Q: A phenylalanine sits almost at the tip of the target's N-terminus, in the site where a nanobody is modelled. The target is a bacteriophage protein from Enterobacteriaceae.

Target sequence: MFKLSESQLNRMFKSAPVFVVEGGKSIRAYHEITTTDEQGVMTETEFLFCREGDLKQGDIVIVENQRFKVQYIKRNGDNTSDCFITLAGGAHARYR

Starting nanobody: EVQLVESGGGLVQPGGSLTLSCAASGFISILSVFAWYRQAPGKKRELVAAILIGDVTNYMDSVKGRFTISRDNAKNSVYLQMNSLRAEDTAVYYCARARSPGAPVDSWGQGTLVTVSS

Predicted complex (target, then binder):
Amino acid sequence: MFKLSESQLNRMFKSAPVFVVEGGKSIRAYHEITTTDEQGVMTETEFLFCREGDLKQGDIVIVENQRFKVQYIKRNGDNTSDCFITLAGGAHARYR
Amino acid sequence: EVQLVESGGGLVQPGGSLTLSCAASGFISILSVFAWYRQAPGKKRELVAAILIGDVTNYMDSVKGRFTISRDNAKNSVYLQMNSLRAEDTAVYYCARARSPGAPVDSWGQGTLVTVSS
């Protein structure tokens, strides 16, 4: 894949939605779902596609007025990241 | 799952033009990267052009100024306009898709042959 320049990153994200991160900053990102098929079992995961470094593991991002936690970050090697999110727990947060 | 079907290959004289089309179907995320690769006999498959979100495009050096990648989201189609064709452009051209920038290619078309010859 091609390396992305700063100007290319700016073009990719200039129209991206803005998300508030708890702690007062905002980022531009695209909210997406990845679907995988393992032996006929479909798995869906949610992620925010953003510039590398915009989010870190453990950040809380407000998506559609709900709190999501960044669980895992995949660096794409091109100055972008896939930041995988799950709904932050309520009173019965499940731990694994 | 994304399926890709190329068309538009053929025989063309040097200096001529040809338009390749790639019809995409299945689930296509907003982050999808579409690309054209080519493979000449006895050579490795090489990336020719790519189009990303925001219509960001990249080209290999030898095709810059001659080839244009574009897409029509309403038709889920990707195009490669090839102008000023040269003998060294002779290859099988493949449409490819990755789910996002930086992801590996996860879908390939069948390929369409372009032959540039007198």

How do they meet?

A: The structures and binding effects described here are inferred by computation, not observed in experiments. Numbering runs sequentially along each chain, without an antibody scheme. The target's Phe2 lies against the binder's framework Leu47 and CDR2 Asn58. CDR2 also covers a target helix bearing Gln8, Arg11 and Met12, while CDR1 rests on the target's strands and CDR3 reaches its Phe49 and Asp78.

Q: What does the substitution L31F do in CDR1?

A: Leu31 rests on the target's Tyr30, Glu32, Phe47 and Phe49. With phenylalanine, computed binding goes down, so leucine stays. The ring loses Tyr30, and the binder's Pro101 leaves Phe49. Despite new contacts elsewhere, leucine's shape seems to suit this aromatic patch better.

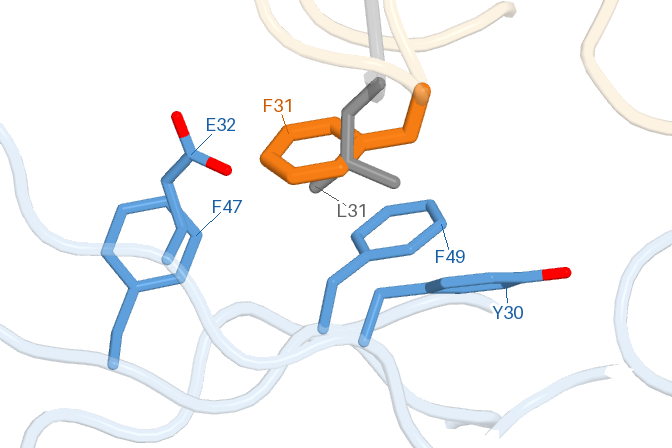
L31F, with the old side chain gray, the new one orange, and target Tyr30, Glu32, Phe47 and Phe49 blue. Dashes in these pictures mark polar contacts in a single prediction; the description keeps to bonds found in a majority of the models.

Q: And I30Y, next door?

A: The binder's Ile30 touches the target's Tyr30. Predicted affinity is about the same, so isoleucine remains. Tyrosine keeps that contact and hydrogen-bonds to the backbone of target His31, but the binder's Ile53 loses target Met12, perhaps cancelling the gain.

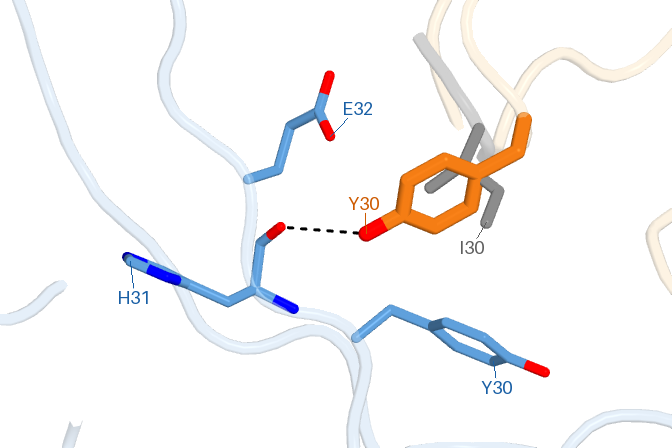
I30Y with target Tyr30, His31 and Glu32.

Q: What about V56Y in CDR2?

A: Val56 sits against Gln8, Arg11 and Met12 on the target helix. This candidate is far less likely to bind, by the model, and is dropped. It has no reliable placement, so contacts cannot explain the result, though the ring may be too large.

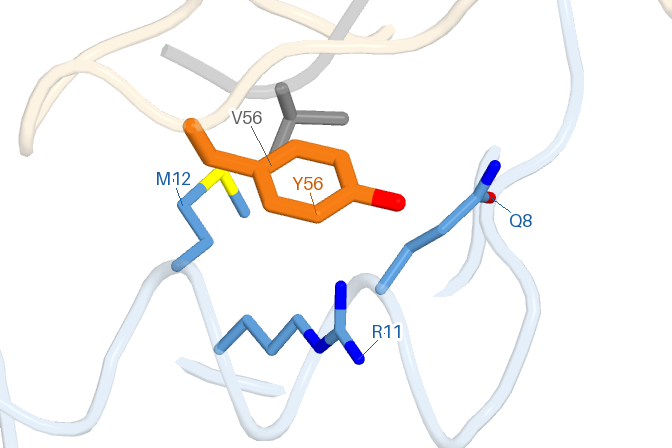
V56Y with target Gln8, Arg11 and Met12.

Q: How does V56I fare at that same helix contact?

A: Computed binding hardly moves, and valine stays. Isoleucine touches the same residues, while the backbone of the binder's Asp55 loses its hydrogen bond to target Arg11. A similar branched, nonpolar side chain appears to be tolerated.

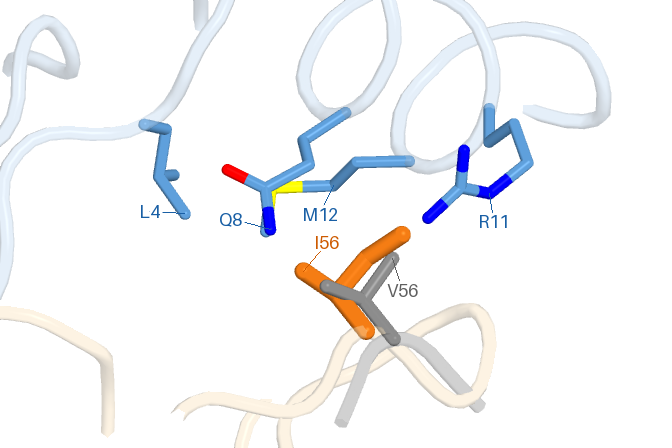
V56I with target Leu4, Gln8, Arg11 and Met12.

Q: What happens with G54N?

A: Gly54, in CDR2, only grazes the target's Arg11. The substitution is expected to enhance affinity and is carried forward. Asn54 hydrogen-bonds through its side chain to the backbone of target Arg11 and Met12, and its own backbone takes over from Asp55 in bonding to Arg11. The binder's Ile53 also reaches target Phe49. The short amide probably anchors the loop to the helix.

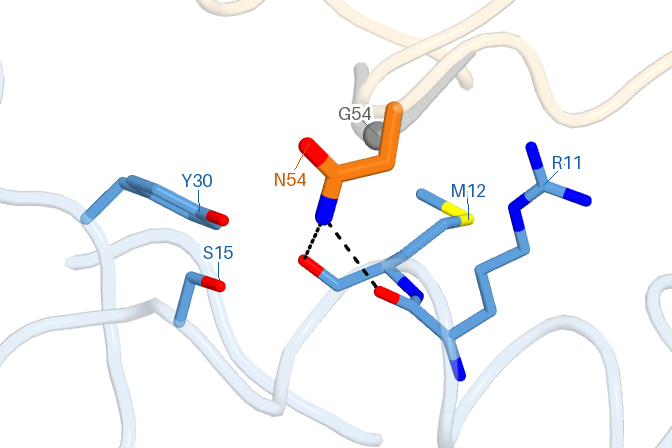
G54N with target Arg11, Met12, Ser15 and Tyr30.

Q: Suppose S29N, L31R, N54Q and N58K come together?

A: Ser29 has no stable contact, Leu31 covers the aromatic patch, Asn54 bonds to the helix, and Asn58 touches target Phe2 while hydrogen-bonding to Gln8. Computed binding falls sharply below the best design so far, and none is kept.

Asn29 brushes target Glu32, and Arg31 forms salt bridges with Glu32 and Asp82. Gln54 trades the helix bonds for packing on Met12 and a bond to Tyr30, while Lys58 loses Gln8. The lost bonds may outweigh the salt bridges, but no single substitution can be blamed.

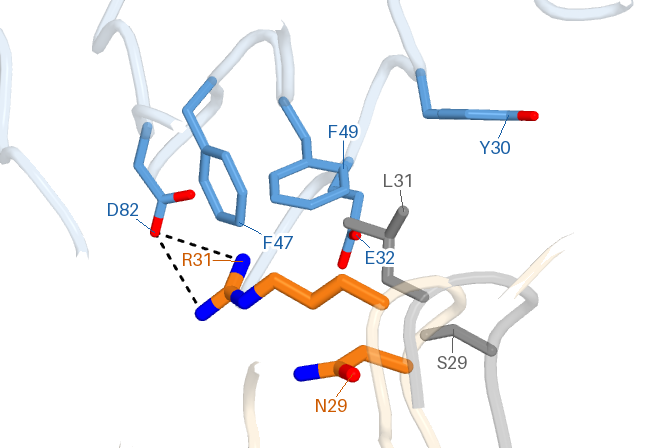
L31R and S29N with target Tyr30, Glu32, Phe47, Phe49 and Asp82.

Q: What about L52F with S100K, P101N and G102S in CDR3?

A: In the best design so far, Leu52 touches target Leu4 and Met12, Ser100 grazes Asp82, Pro101 rests on Phe49, and the Gly102 backbone bonds to Lys74. Computed binding goes up, and all four are kept.

Phe52 now meets target Phe2. Lys100 forms a salt bridge with Asp82 and bonds to Asn76, although it approaches the like-charged Lys74. Asn101 lies against Met1 and Phe2, hydrogen-bonding to the Phe2 backbone and Asp78, and Ser102 touches Asn76. Holding the N-terminus while complementing the aspartates plausibly helps, but the credit belongs to the group.

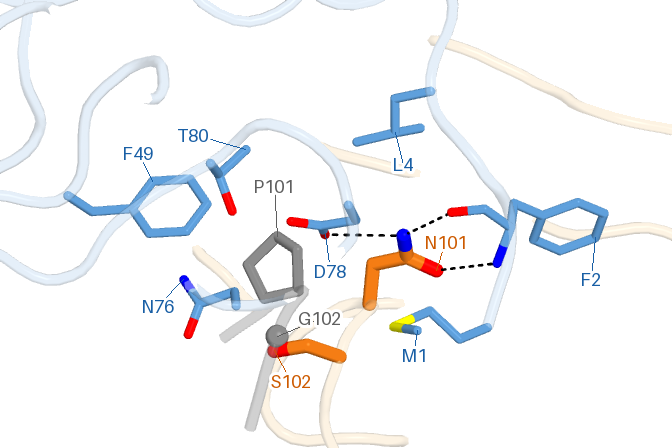
P101N and G102S with target Met1, Phe2, Phe49, Asn76 and Asp78.

Q: What does S102L do from there?

A: Ser102 lies against the target's Asn76. Leucine is expected to reduce affinity, so serine stays. Leu102 leaves Asn76 and only skims Met1, while the binder's Leu31 and Ile53 lose some packing. A small polar residue may fit this loop better.

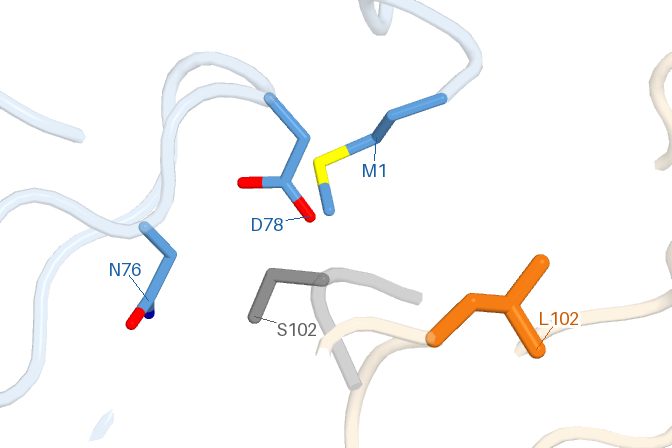
S102L with target Met1, Asn76 and Asp78.

Q: And N54Y?

A: Asn54 now bonds to the backbone of target Arg11 and touches Met12. By the model, the candidate is much less likely to bind, and it is set aside. Tyr54 contacts Met12 and Ser15 and bonds to Arg11 through its own backbone, but the side-chain bond is gone, and the binder's Ile53 leaves target Phe49. The ring probably cannot replace the amide's anchoring.

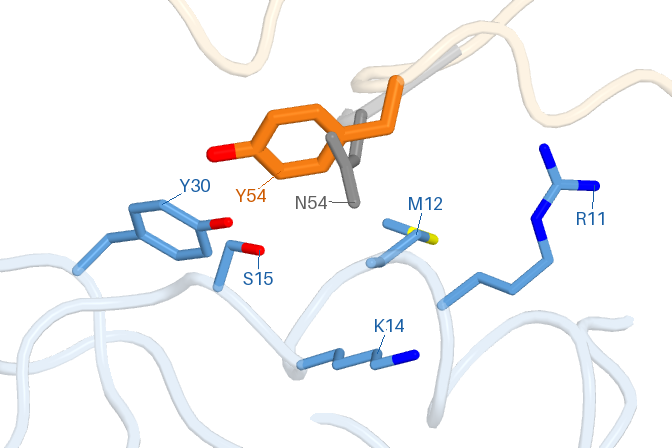
N54Y with target Arg11, Met12, Lys14, Ser15 and Tyr30.

Q: How about N54H, replacing that same helix-bonded asparagine?

A: Computed binding drops steeply, so Asn54 stays. Histidine touches target Met12 but bonds to Tyr30 instead of the Arg11 backbone, and Ile53 again loses Phe49. This suggests that where the hydrogen bond lands matters more than simply having one.

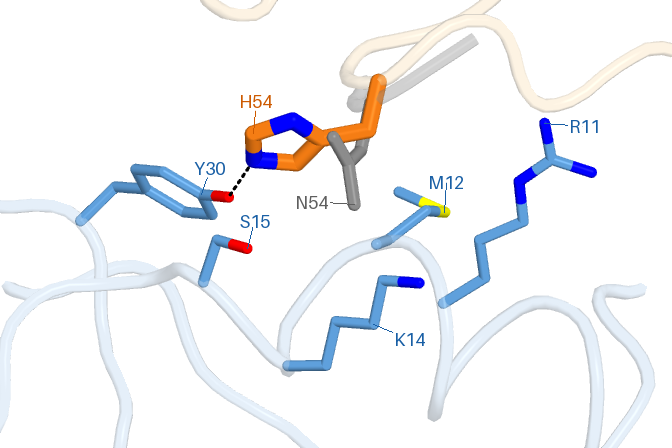
N54H with target Arg11, Met12, Lys14, Ser15 and Tyr30.

Q: What comes of combining S29R, I30V, N54Y and N101F?

A: Ser29 grazes target Glu32, Ile30 touches Tyr30, Asn54 holds the helix, and Asn101 links the N-terminus with Asp78. The set is expected to reduce affinity greatly and is discarded.

Arg29 gains a salt bridge with Glu32, Val30 loses steady contact, and Tyr54 rests on Ser15. Phe101 exchanges its hydrogen bonds for broad packing that includes target Leu4, Leu9, Met12 and Phe13. Since N54Y does poorly alone, it may explain much of the loss, leaving the others hard to judge.

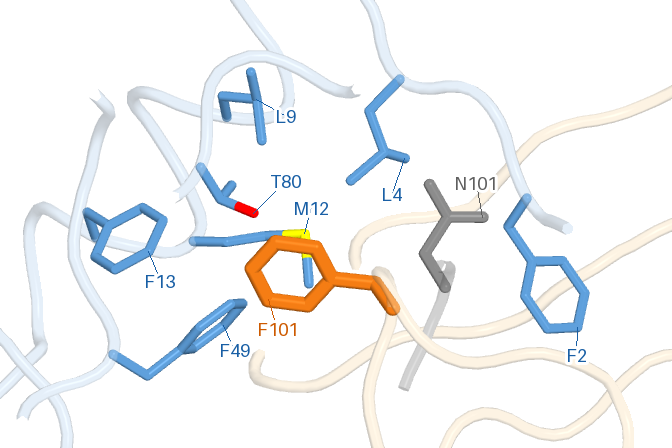
N101F with target Phe2, Leu4, Leu9, Met12, Phe13 and Phe49.

Q: What about N58I?

A: Asn58 touches the target's Phe2 and hydrogen-bonds to Gln8. This candidate is more likely to bind, by the model, and becomes the best design so far. Isoleucine gives up the bond but keeps Phe2, and the binder's Phe52 gains target Met12. A nonpolar neighbour for the Phe2 ring seems worth more than the bond to Gln8.

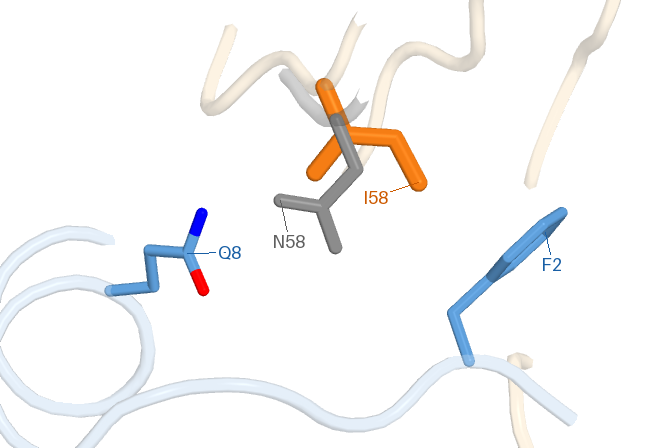
N58I with target Phe2 and Gln8.

Q: And S29R, I53W, V56I and I58L together?

A: Ser29 skims target Glu32, Ile53 contacts Met12, Tyr30 and Phe49, Val56 sits on the helix, and Ile58 meets Phe2. Computed binding goes far down, and nothing is retained. No dependable arrangement emerges to explain why. V56I is neutral alone in an earlier design, and crowding by tryptophan is only a guess.

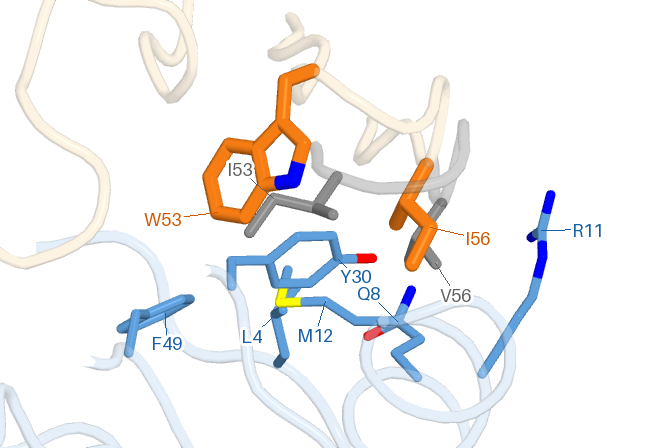
I53W and V56I with target Gln8, Arg11, Met12, Tyr30 and Phe49.

Q: What does V33M do in CDR1?

A: Val33 makes glancing contact with the target's Phe2. Expected affinity is essentially unchanged, so valine stays. Methionine meets Phe2 more fully, but the binder's Phe52 loses target Met12, possibly an even trade.

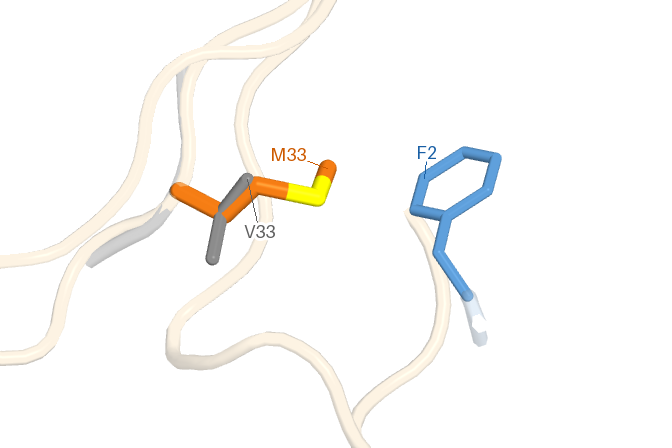
V33M with target Phe2.

Q: How does V56Q fare?

A: Val56 still lies against the target's Gln8, Arg11 and Met12. Glutamine is expected to reduce affinity sharply, so valine is kept. The model cannot place this candidate reliably, leaving no contacts to explain the loss. With isoleucine tolerated and both tyrosine and glutamine disfavored, this spot on the helix seems to suit a compact, branched, nonpolar side chain.

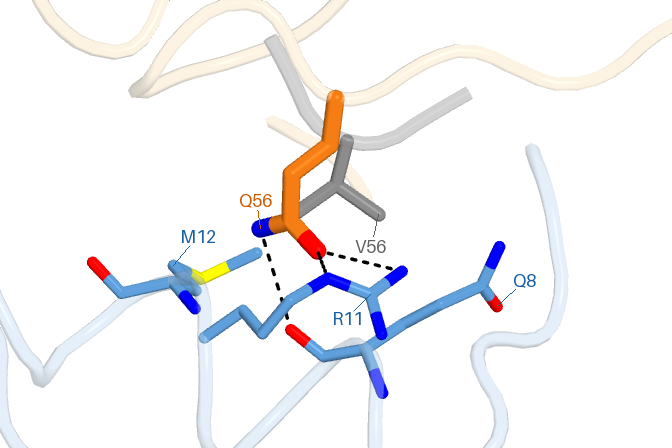
V56Q with target Gln8, Arg11 and Met12.

Q: And T57S in CDR2?

A: Thr57 only brushes the target's Gln8. Computed binding stays about level, and threonine is retained. Serine's contact is just as light, so the methyl group probably matters little.

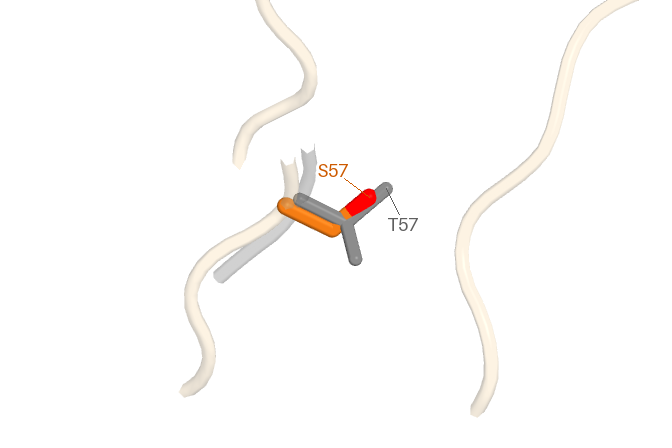
T57S, with no target residue near enough to draw.

Q: Which design is best overall?

A: It carries L52F, G54N, N58I, S100K, P101N and G102S. By the model, it is far more likely to bind than the start, and its interface is predicted with confidence.

Its sequence: EVQLVESGGGLVQPGGSLTLSCAASGFISILSVFAWYRQAPGKKRELVAAIFINDVTIYMDSVKGRFTISRDNAKNSVYLQMNSLRAEDTAVYYCARARKNSAPVDSWGQGTLVTVSS

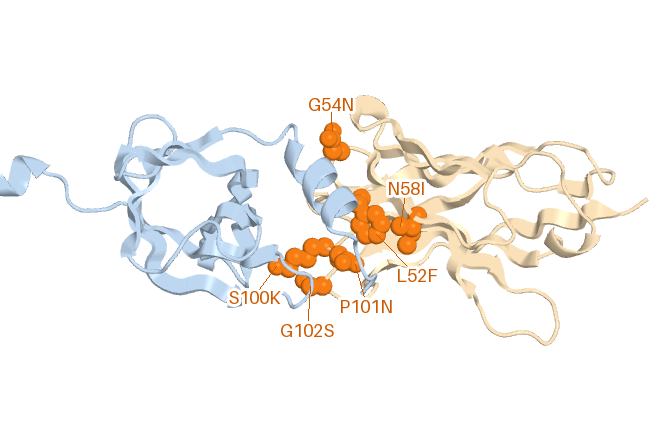
The final complex, with the target pale blue, the binder pale orange and the changed side chains as orange spheres.

Q: What does this target want from a binder?

A: The predictions favor nonpolar packing around the target's Phe2, supplied by the binder's Leu47, Ala50, Phe52 and Ile58. They also favor keeping the aliphatic Ile30, Leu31 and Ile53 against the target's aromatic strands. On the helix, they prefer a compact, branched valine or isoleucine at binder position 56 and an asparagine at 54 that reaches the Arg11 backbone. In CDR3, they favor Lys100, Asn101 and Ser102 facing target Asp82, Asp78 and Asn76, though Lys100 and Asn101, like Phe52, are supported only as part of a group.

They argue against tyrosine or histidine at binder position 54, tyrosine or glutamine at 56, phenylalanine at 31 and leucine at 102. New salt bridges or broader packing do not ensure better computed binding when existing hydrogen bonds are lost.